# Lecture Notes: A Minibinder for a Crp/Fnr-Family Regulator

The target is a transcriptional regulator of the Crp/Fnr family from Leadbetterella byssophila, possibly a single domain of it.

Target sequence: MKNFALDTYAQCFIISATNLHKTMYAPIIQHVPKGMILSKPGQIYLVKKGVVREFITLNSGDEVTTQMIPEKEYFFCSSKSSRQKYQVLEASILQRMENPGPRELTSILEETLSRIELRAELLKLKRPGERLETFEKQYPNLCNRVPHYHVASLLNITPQTLSRIRRIRALRKRPPS

Starting binder sequence: MNFRELMIELFKLLGPAELKKAKKILKKAIKIYEELKKNSKDPDDKEFYEIQIEALKDIYKEAKKLS

Predicted structure:
Amino acid sequence: MKNFALDTYAQCFIISATNLHKTMYAPIIQHVPKGMILSKPGQIYLVKKGVVREFITLNSGDEVTTQMIPEKEYFFCSSKSSRQKYQVLEASILQRMENPGPRELTSILEETLSRIELRAELLKLKRPGERLETFEKQYPNLCNRVPHYHVASLLNITPQTLSRIRRIRALRKRPPS
Amino acid sequence: MNFRELMIELFKLLGPAELKKAKKILKKAIKIYEELKKNSKDPDDKEFYEIQIEALKDIYKEAKKLS
């Protein structure tokens, strides 16, 4: 589909109906320090470098990590009234997408749905080791880059359990020498 | 705009094949979280699963209207 007006309008209104008219726009390329929680709703970002987590806070006050978003993936920073929040897990470079085209919009949707599907499938597995293996198949370099307690939260296992599994795996994995 | 609203707007841009795939993924995720909630005794886990179910069902309902 190549309808100029609908595609352009949808891009503008999907991103944010209110943010396109303000005089204070966020930069297209943003250097974001480790630990920063993103607070500007209605923004679509591409992770150029680094890792972002999506999380929610339960009524108990506990945080639950719901997604990990690595380099070359898009995410939507939802409204401040949304339960989901986004935190940069290492010093990162984010690109704000002002006018994503149909390919970028499709990628945003596909990547978001893939992360939703992965998380649900992980949580269905009863064994913590299988959860970690399944996650590492999708994101083989991610587990070693981010704080272990956030990985444990994503897999819904204790940090102690994750540490035990990783230690056992390290002992079993011997390089050929 | 929140995640639900974004997903709805993106679904409006999809062709039938992509919308069908999205609905299938959402339906599967909902079913998994429903079983997890049913089998869990941990109140924090039950709260988390309910939050996911509610959000996904809202999105899935809107995707169904568009097909």
């Amino acid at each position: 589909m190549k309808n100029f007006a609908l595609d352009t309008y949808a891009q503008c209104f999907i991103i944010s109906a209110t943010n396109l008219h303000k005089t204070m726009y966020a930069p297209i390329i943003q250097h974001v320090p480790k630990g920063m929680i993103l607070s500007k709703p209605g923004q679509i970002y591409l992770v150029k470098k680094g890792v972002v987590r999506e999380f929610i806070t339960l009524n108990s006050g506990d945080e639950v990590t719901t997604q990990m978003i690595p380099e070359k993936e898009y995410f939507f920073c939802s409204s401040k009234s949304s339960r989901q929040k986004y935190q940069v897990l290492e010093a990162s470079i984010l690109q704000r997408m002002e006018n994503p085209g149909p390919r970028e919009l499709t990628s945003i949707l596909e990547e978001t749905l893939s992360r939703i599907e992965l998380r649900a499938e992980l949580l269905k597995l009863k064994r913590p080791g299988e959860r970690l293996e399944t996650f590492e198949k999708q994101y083989p370099n991610l587990c070693n880059r981010v704080p272990h307690y956030h990985v444990a939260s994503l897999l819904n296992i204790t940090p102690q359990t994750l540490s035990r599994i990783r230690r056992i795996r390290a002992l079993r994995k011997r390089p050929p020498s | 705009m929140n995640f639900r609203e974004l997903m709805i707007e993106l679904f409006k841009l999809l062709g039938p094949a992509e919308l069908k795939k999205a609905k299938k993924i959402l339906k599967k995720a909902i079913k998994i979280y429903e079983e997890l909630k049913k089998n869990s005794k941990d109140p924090d886990d039950k709260e988390f699963y309910e939050i996911q179910i509610e959000a996904l069902k809202d999105i899935y309902k809107e995707a169904k209207k568009l097909s």

Every structure here, and every change in binding, comes from computation; nothing has been measured.

## Helices 1 and 2 of the binder

Problem: What would you expect if E9→K, I32→R and Y33→F were applied to the binder and then tested against the target?

Solution: Expect much weaker binding, according to the prediction; the starting design remains the running best. On helix 2, I32 packs on the target's A120, E121 and K124. R32 keeps only E121, now with a salt bridge, while the binder's K28 loses its salt bridges to E117 and E121. Perhaps the two positive side chains compete for the same acid. F33 keeps A120 but trades L123 for I116, and residue 9, on helix 1, has no steady contact either way. The three came together, so none can be blamed alone.

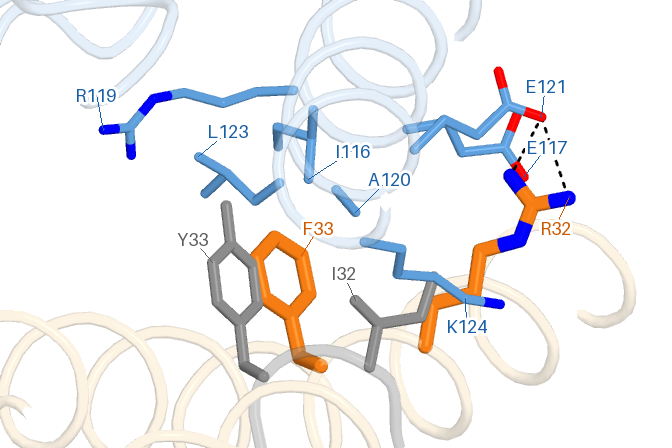
Close-up of I32→R and Y33→F, with the old side chains gray, the new ones orange and target residues I116, E117, R119, A120, E121, L123 and K124 blue. Each close-up shows one of several predicted models, with close polar atoms joined by dashes; some don't hold up in repeat predictions, and the text doesn't count them.

Problem: Is binding to the target diminished in the M1→V, M7→L, I32→M variant?

Solution: Yes, greatly diminished, by prediction, and the running best stands. M7, on helix 1, packs on the target's L109; L7 has no steady contact. M32 keeps A120 and K124 but leaves E121. At the chain's start, residue 1 swaps light touches on G42, F76 and S79 for equally light ones on E98 and N99. Lost nonpolar cover over L109 may contribute, though the round cannot separate the three substitutions.

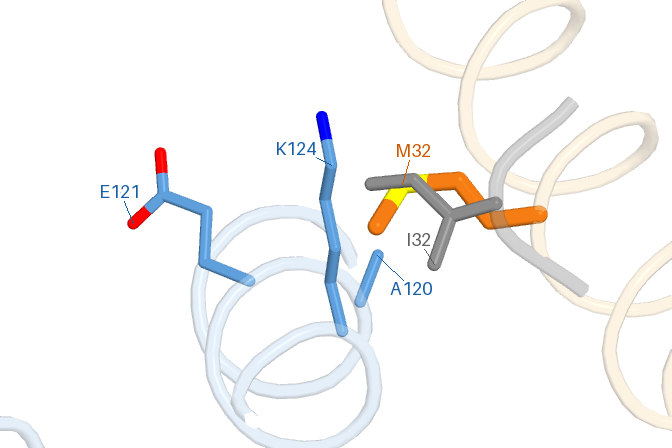
Close-up of I32→M with target residues A120, E121 and K124.

Problem: I hope you don't mind my asking, but do L6→F, E9→K and I25→N together reduce how well the binder holds onto the target?

Solution: Yes, the predicted hold is greatly reduced, and the running best is unchanged. On helix 1, L6 packs on the target's F76, and F6 adds I44 and I108. On helix 2, I25 packs on L113 and E117, whereas N25 keeps only E117. A polar amide is probably a poor match for greasy L113, which may outweigh what F6 gains. K9, like E9, finds no steady partner.

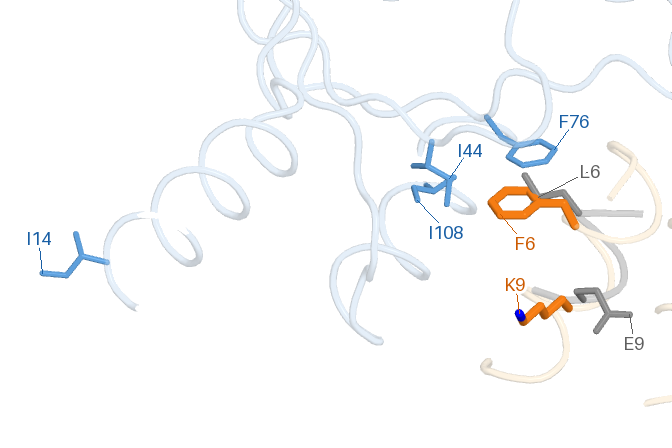
Close-up of L6→F and E9→K with target residues I14, I44, F76 and I108.

Problem: Can I order L10→Y, L13→A and L36→V without worrying about losing binding?

Solution: No, binding likely drops a long way in the model; the running best stays. L10 and L13 sit on helix 1. Y10 keeps the target's L105 and L109 and adds T106, including a hydrogen bond, but A13 loses L105 altogether. On helix 2, V36 keeps L123 and gains A120. The whole pose shifts, and the binder's F11 and L14 both leave L109. Alanine's small side chain may simply cover too little, but the shift blurs any single cause.

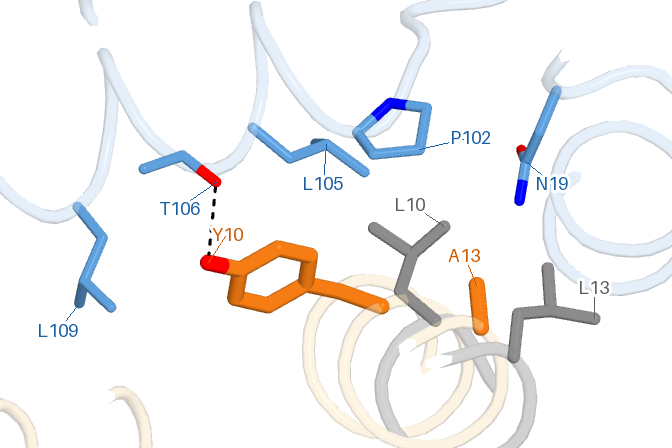
Close-up of L10→Y and L13→A, the old binder laid onto the new pose, with target residues N19, P102, L105, T106 and L109.

## From helix 2 to the ends of the interface

Problem: Does the combination K28→Q, Y33→F, Y49→L favour binding or disfavour it?

Solution: It disfavours it, the prediction says, and the running best holds. K28, on helix 2, forms salt bridges with the target's E117 and E121; Q28 has no steady contact. A neutral side chain cannot replace those charge pairs, a plausible part of the loss. F33 keeps A120 but swaps L123 for R119, and on helix 3 residue 49 gives up light touches on L123 and N156.

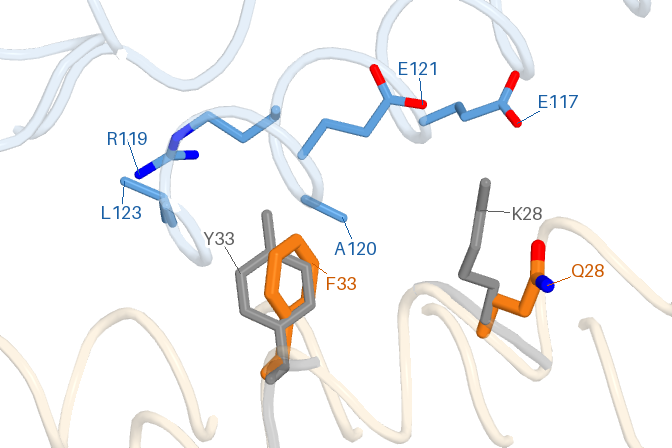
Close-up of K28→Q and Y33→F with target residues E117, R119, A120, E121 and L123.

Problem: Will the target be bound less tightly after F3→R, M7→K and Y49→F?

Solution: Yes, much less tightly, as modelled; the running best survives. On helix 1, F3 packs on the target's T112. R3 turns instead to F76, S78 and Q84 and forms a salt bridge with E54. M7 packs on L109, but K7 only grazes F76. Lysine's charge probably suits that oily spot badly, and the new salt bridge does not rescue the trio. F49 keeps the same light touches as Y49.

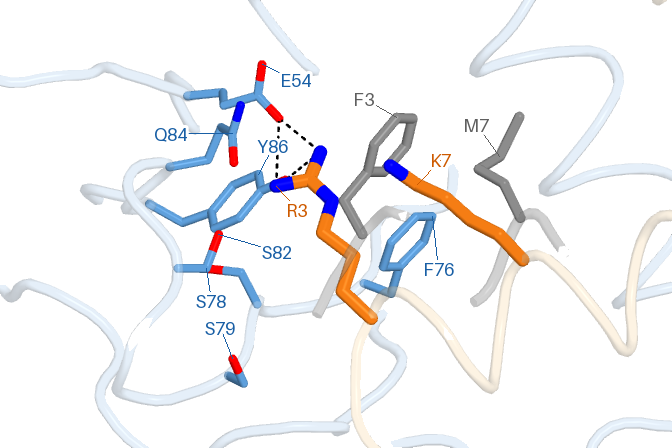
Close-up of F3→R and M7→K with target residues E54, F76, S78, S79, S82, Q84 and Y86.

## Helix 3 and the target's strands

Problem: What would you expect if E47→I were applied to the binder and then tested against the target?

Solution: Expect weaker binding, likely; the running best stays put. E47, on helix 3, packs on the target's L58 and N59, hydrogen-bonds to N59's side chain and backbone, and forms a salt bridge with R83. I47 keeps none of this, and the binder's D44 loses its hydrogen bond to S60. With only one substitution, the loss can be traced here: isoleucine's side chain can neither hydrogen-bond nor pair with a charge, the probable reason.

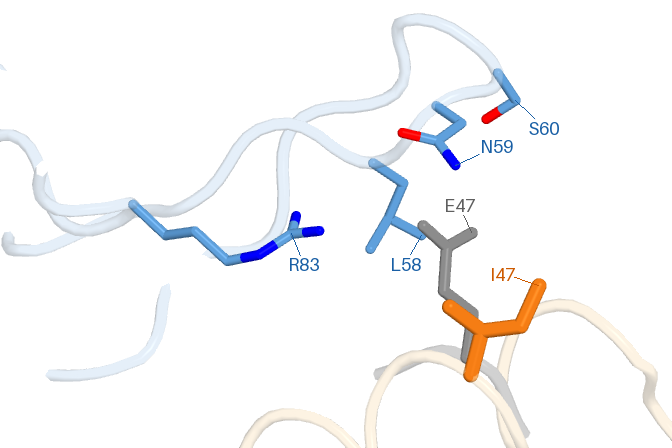
Close-up of E47→I with target residues L58, N59, S60 and R83.

Problem: Is binding to the target diminished in the F48→D variant?

Solution: No; it is enhanced, the model predicts, so D48 is carried forward in a new running best. F48, also on helix 3, packs on the target's I56, V64, T66 and R119. D48 keeps only I56 but forms a salt bridge with R119. Fewer contacts, then, yet a better prediction: pairing opposite charges apparently repays the lost packing.

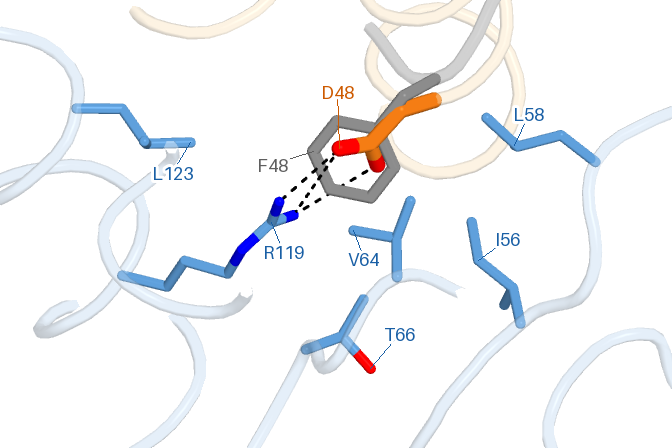
Close-up of F48→D with target residues I56, L58, V64, T66, R119 and L123.

Problem: I hope you don't mind my asking, but do F3→L, E18→Q and D44→N reduce how well the binder holds onto the target?

Solution: No, the predicted hold is about the same, so the running best is kept. On helix 3, D44 packs on the target's L58 and hydrogen-bonds to S60, but its negative charge lies close to that of D62. N44 keeps both contacts and adds a hydrogen bond to D62, plausibly because the like charges no longer oppose each other. L3 keeps F76 but loses T112, and Q18, on helix 2, only brushes T106 and E110. Gains and losses may cancel.

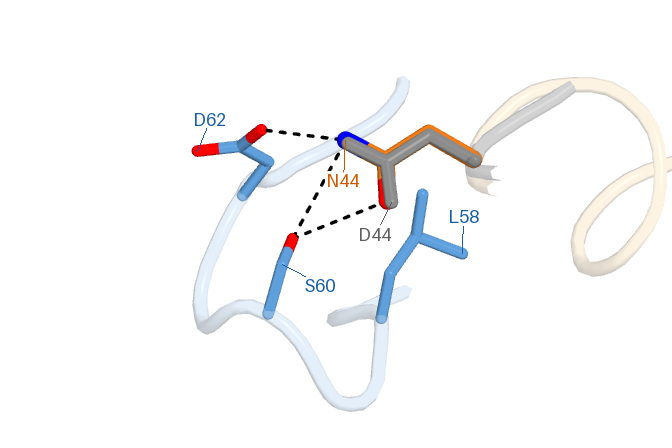
Close-up of D44→N with target residues L58, S60 and D62.

## Polar partners and the start of helix 1

Problem: Can I order K28→H without worrying about losing binding?

Solution: Yes, binding should hold roughly steady by prediction, though the running best is not replaced. K28's salt bridges to the target's E117 and E121 give way to one hydrogen bond from H28 to E121. That remaining polar link may be enough to hold the position.

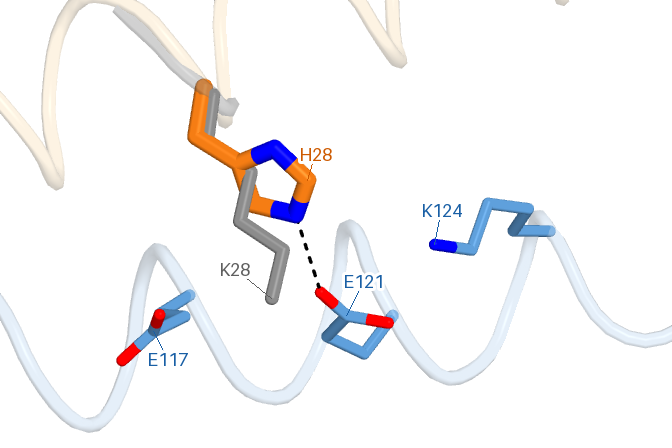
Close-up of K28→H with target residues E117, E121 and K124.

Problem: Does the set N2→T, L6→F, D44→N favour binding or disfavour it?

Solution: It favours it, by prediction, and all three substitutions join the running best. F6 again adds the target's I44 and I108 to F76, and N44 again gains D62. T2, in the loop before helix 1, lightly touches F76 and several serines. Nearby, M1 forms a backbone-to-backbone hydrogen bond with S79, F3 reaches Q84 and M7 reaches T112, while E47 loses its salt bridge with R83. The larger aromatic ring at F6 may cover more of the greasy surface, but the credit belongs to the set.

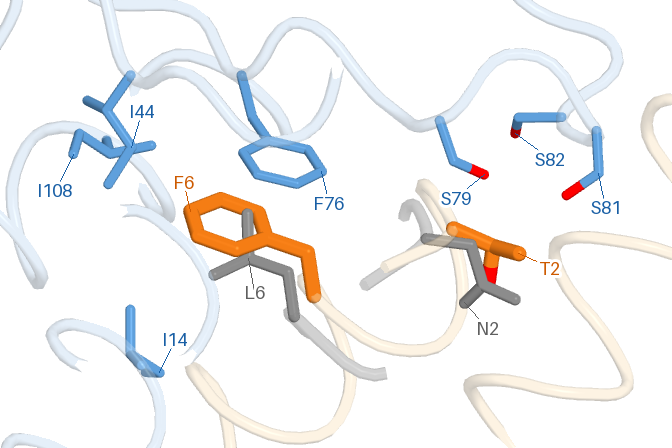
Close-up of L6→F and N2→T, the old binder laid onto the new pose, with target residues I14, I44, F76, S79, S81, S82 and I108.

## The loop after helix 1

Problem: Will the target be bound less tightly after L14→F?

Solution: No, about equally tightly, as computed, and the running best remains. L14 packs on the target's L109; F14 adds L105 and T106. Elsewhere on the binder, M7 leaves L109, L10 leaves I108 and F11 leaves L113. The larger ring's gains are probably offset by those losses.

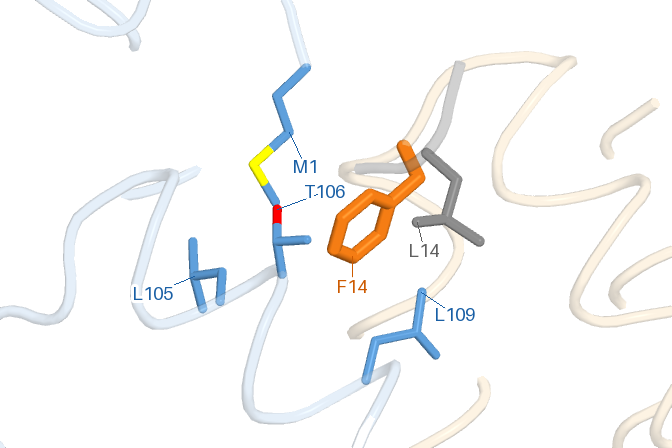
Close-up of L14→F with target residues M1, L105, T106 and L109.

Problem: What would you expect if M1→K, L14→W and I25→M were applied to the binder and then tested against the target?

Solution: Expect weaker binding, probably; the running best is retained. M1 packs on the target's F13 and F76 and shares a backbone hydrogen bond with S79. K1 loses these, leaving light touches on G42, F76 and S78. A charged lysine probably suits the two aromatic rings less well. W14 keeps L109 and adds E110, and M25 keeps L113 and E117, but the binder's F3, M7 and F11 each lose a contact. The trio shares the blame.

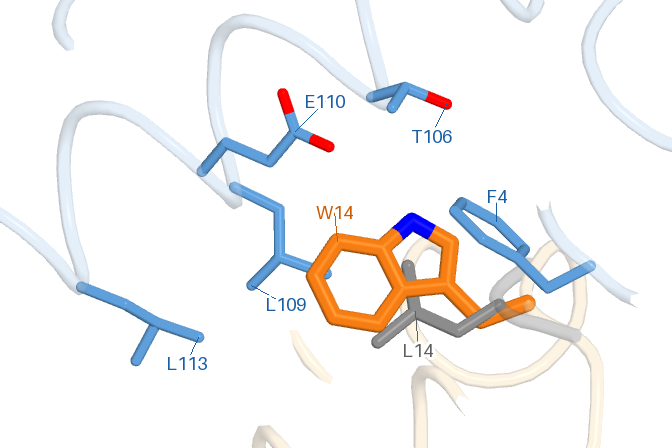
Close-up of L14→W with target residues F4, T106, L109, E110 and L113.

## All three helices together

Problem: Is binding to the target diminished in the L13→M, L36→N, D45→M variant?

Solution: No, it is essentially undiminished, by prediction, and the running best stays. M13 keeps the target's A10, Q11 and L105, exchanging D7 for I14. N36 replaces packing on L123 with a hydrogen bond to its backbone, and M45, on helix 3, replaces a hydrogen bond to N156 with packing. Each position finds a substitute contact, which may be why little changes.

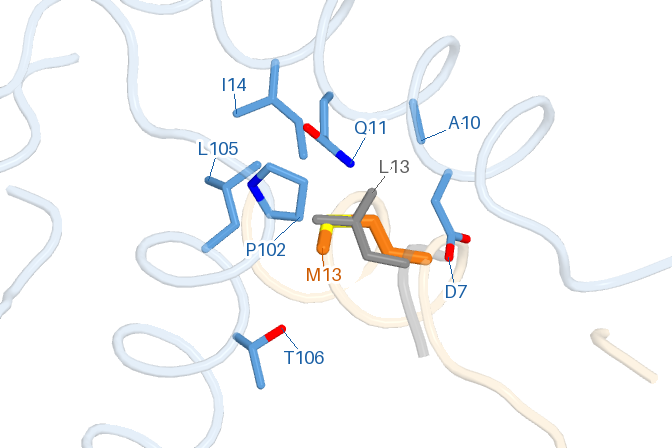
Close-up of L13→M with target residues D7, A10, Q11, I14, P102, L105 and T106.

Problem: I hope you don't mind my asking, but do L10→V, I32→E and L36→M reduce how well the binder holds onto the target?

Solution: Yes, the hold is expected to be reduced, and the running best is untouched. V10 keeps the target's L105 and L109 but loses I14 and I108, perhaps because valine is smaller. E32 keeps A120 and K124 and adds a salt bridge with K124; M36 still packs on L123. The new salt bridge evidently does not save the trio.

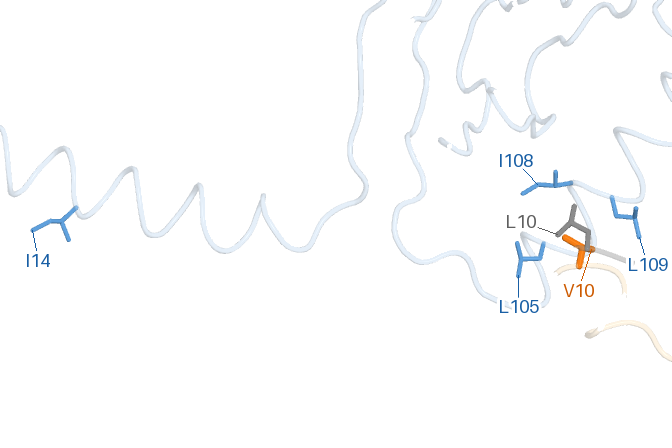
Close-up of L10→V with target residues I14, L105, I108 and L109.

Problem: Can I order F6→V, I32→V and E47→K without worrying about losing binding?

Solution: No, binding likely drops, the model says, and the running best stands. V6 keeps the target's F76 but loses I44 and I108. K47 keeps L58, loses every contact with N59 and sits near R83, where two positive charges would be expected to repel. V32 keeps I32's contacts. Positions 6 and 47 both look costly, but this round cannot weigh them separately.

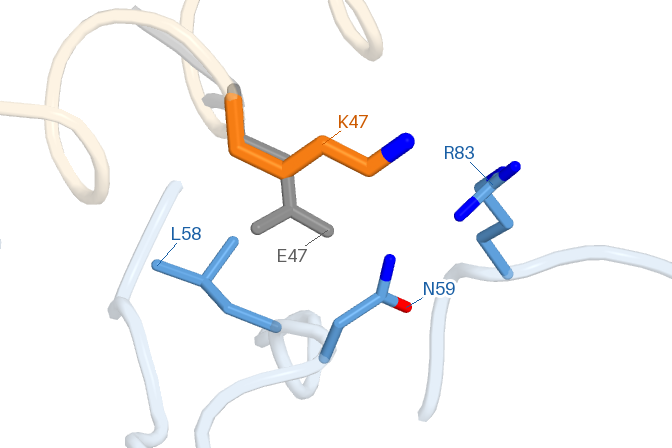
Close-up of E47→K with target residues L58, N59 and R83.

## The whole interface

The overall best is the starting design with N2→T, L6→F, D44→N and F48→D. It is predicted to bind far better than the start.

Final binder sequence: MTFREFMIELFKLLGPAELKKAKKILKKAIKIYEELKKNSKDPNDKEDYEIQIEALKDIYKEAKKLS

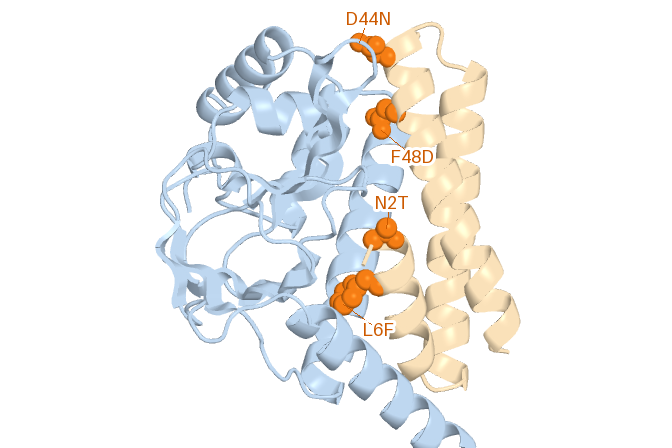
The whole final complex, target pale blue and binder pale orange, with the side chains that differ from the start as orange spheres.

## What this target wants from a binder

The predictions favor a nonpolar face on helix 1. F6 over I44, F76 and I108, M7 over L109, and L10 over L105 and L109 look like its core, though they were only tested alongside other substitutions. Position 13 seems to accept methionine as well as leucine, and position 14 accepts phenylalanine.

On helix 2, the predictions favor a nonpolar residue at 25, facing L113, and a side chain at 28 that can reach the acids E117 and E121: lysine, or histidine at little cost. I32 and Y33 are best left alone, since every set that altered them did worse, though none isolates them.

Helix 3 calls for polar precision. The clearest single-substitution evidence is for E47, which serves N59 and R83, and for D48, which pairs with R119. N44 appears to suit S60 and D62, with its own share of the gain unresolved.

What to avoid, on these predictions, is charge or a polar amide against the greasy helix-1 and L113 surfaces, positive charge beside R83, and the assumption that one new salt bridge will pay for lost packing. At D48 it seems to; in the sets containing R3, R32 or E32 it does not.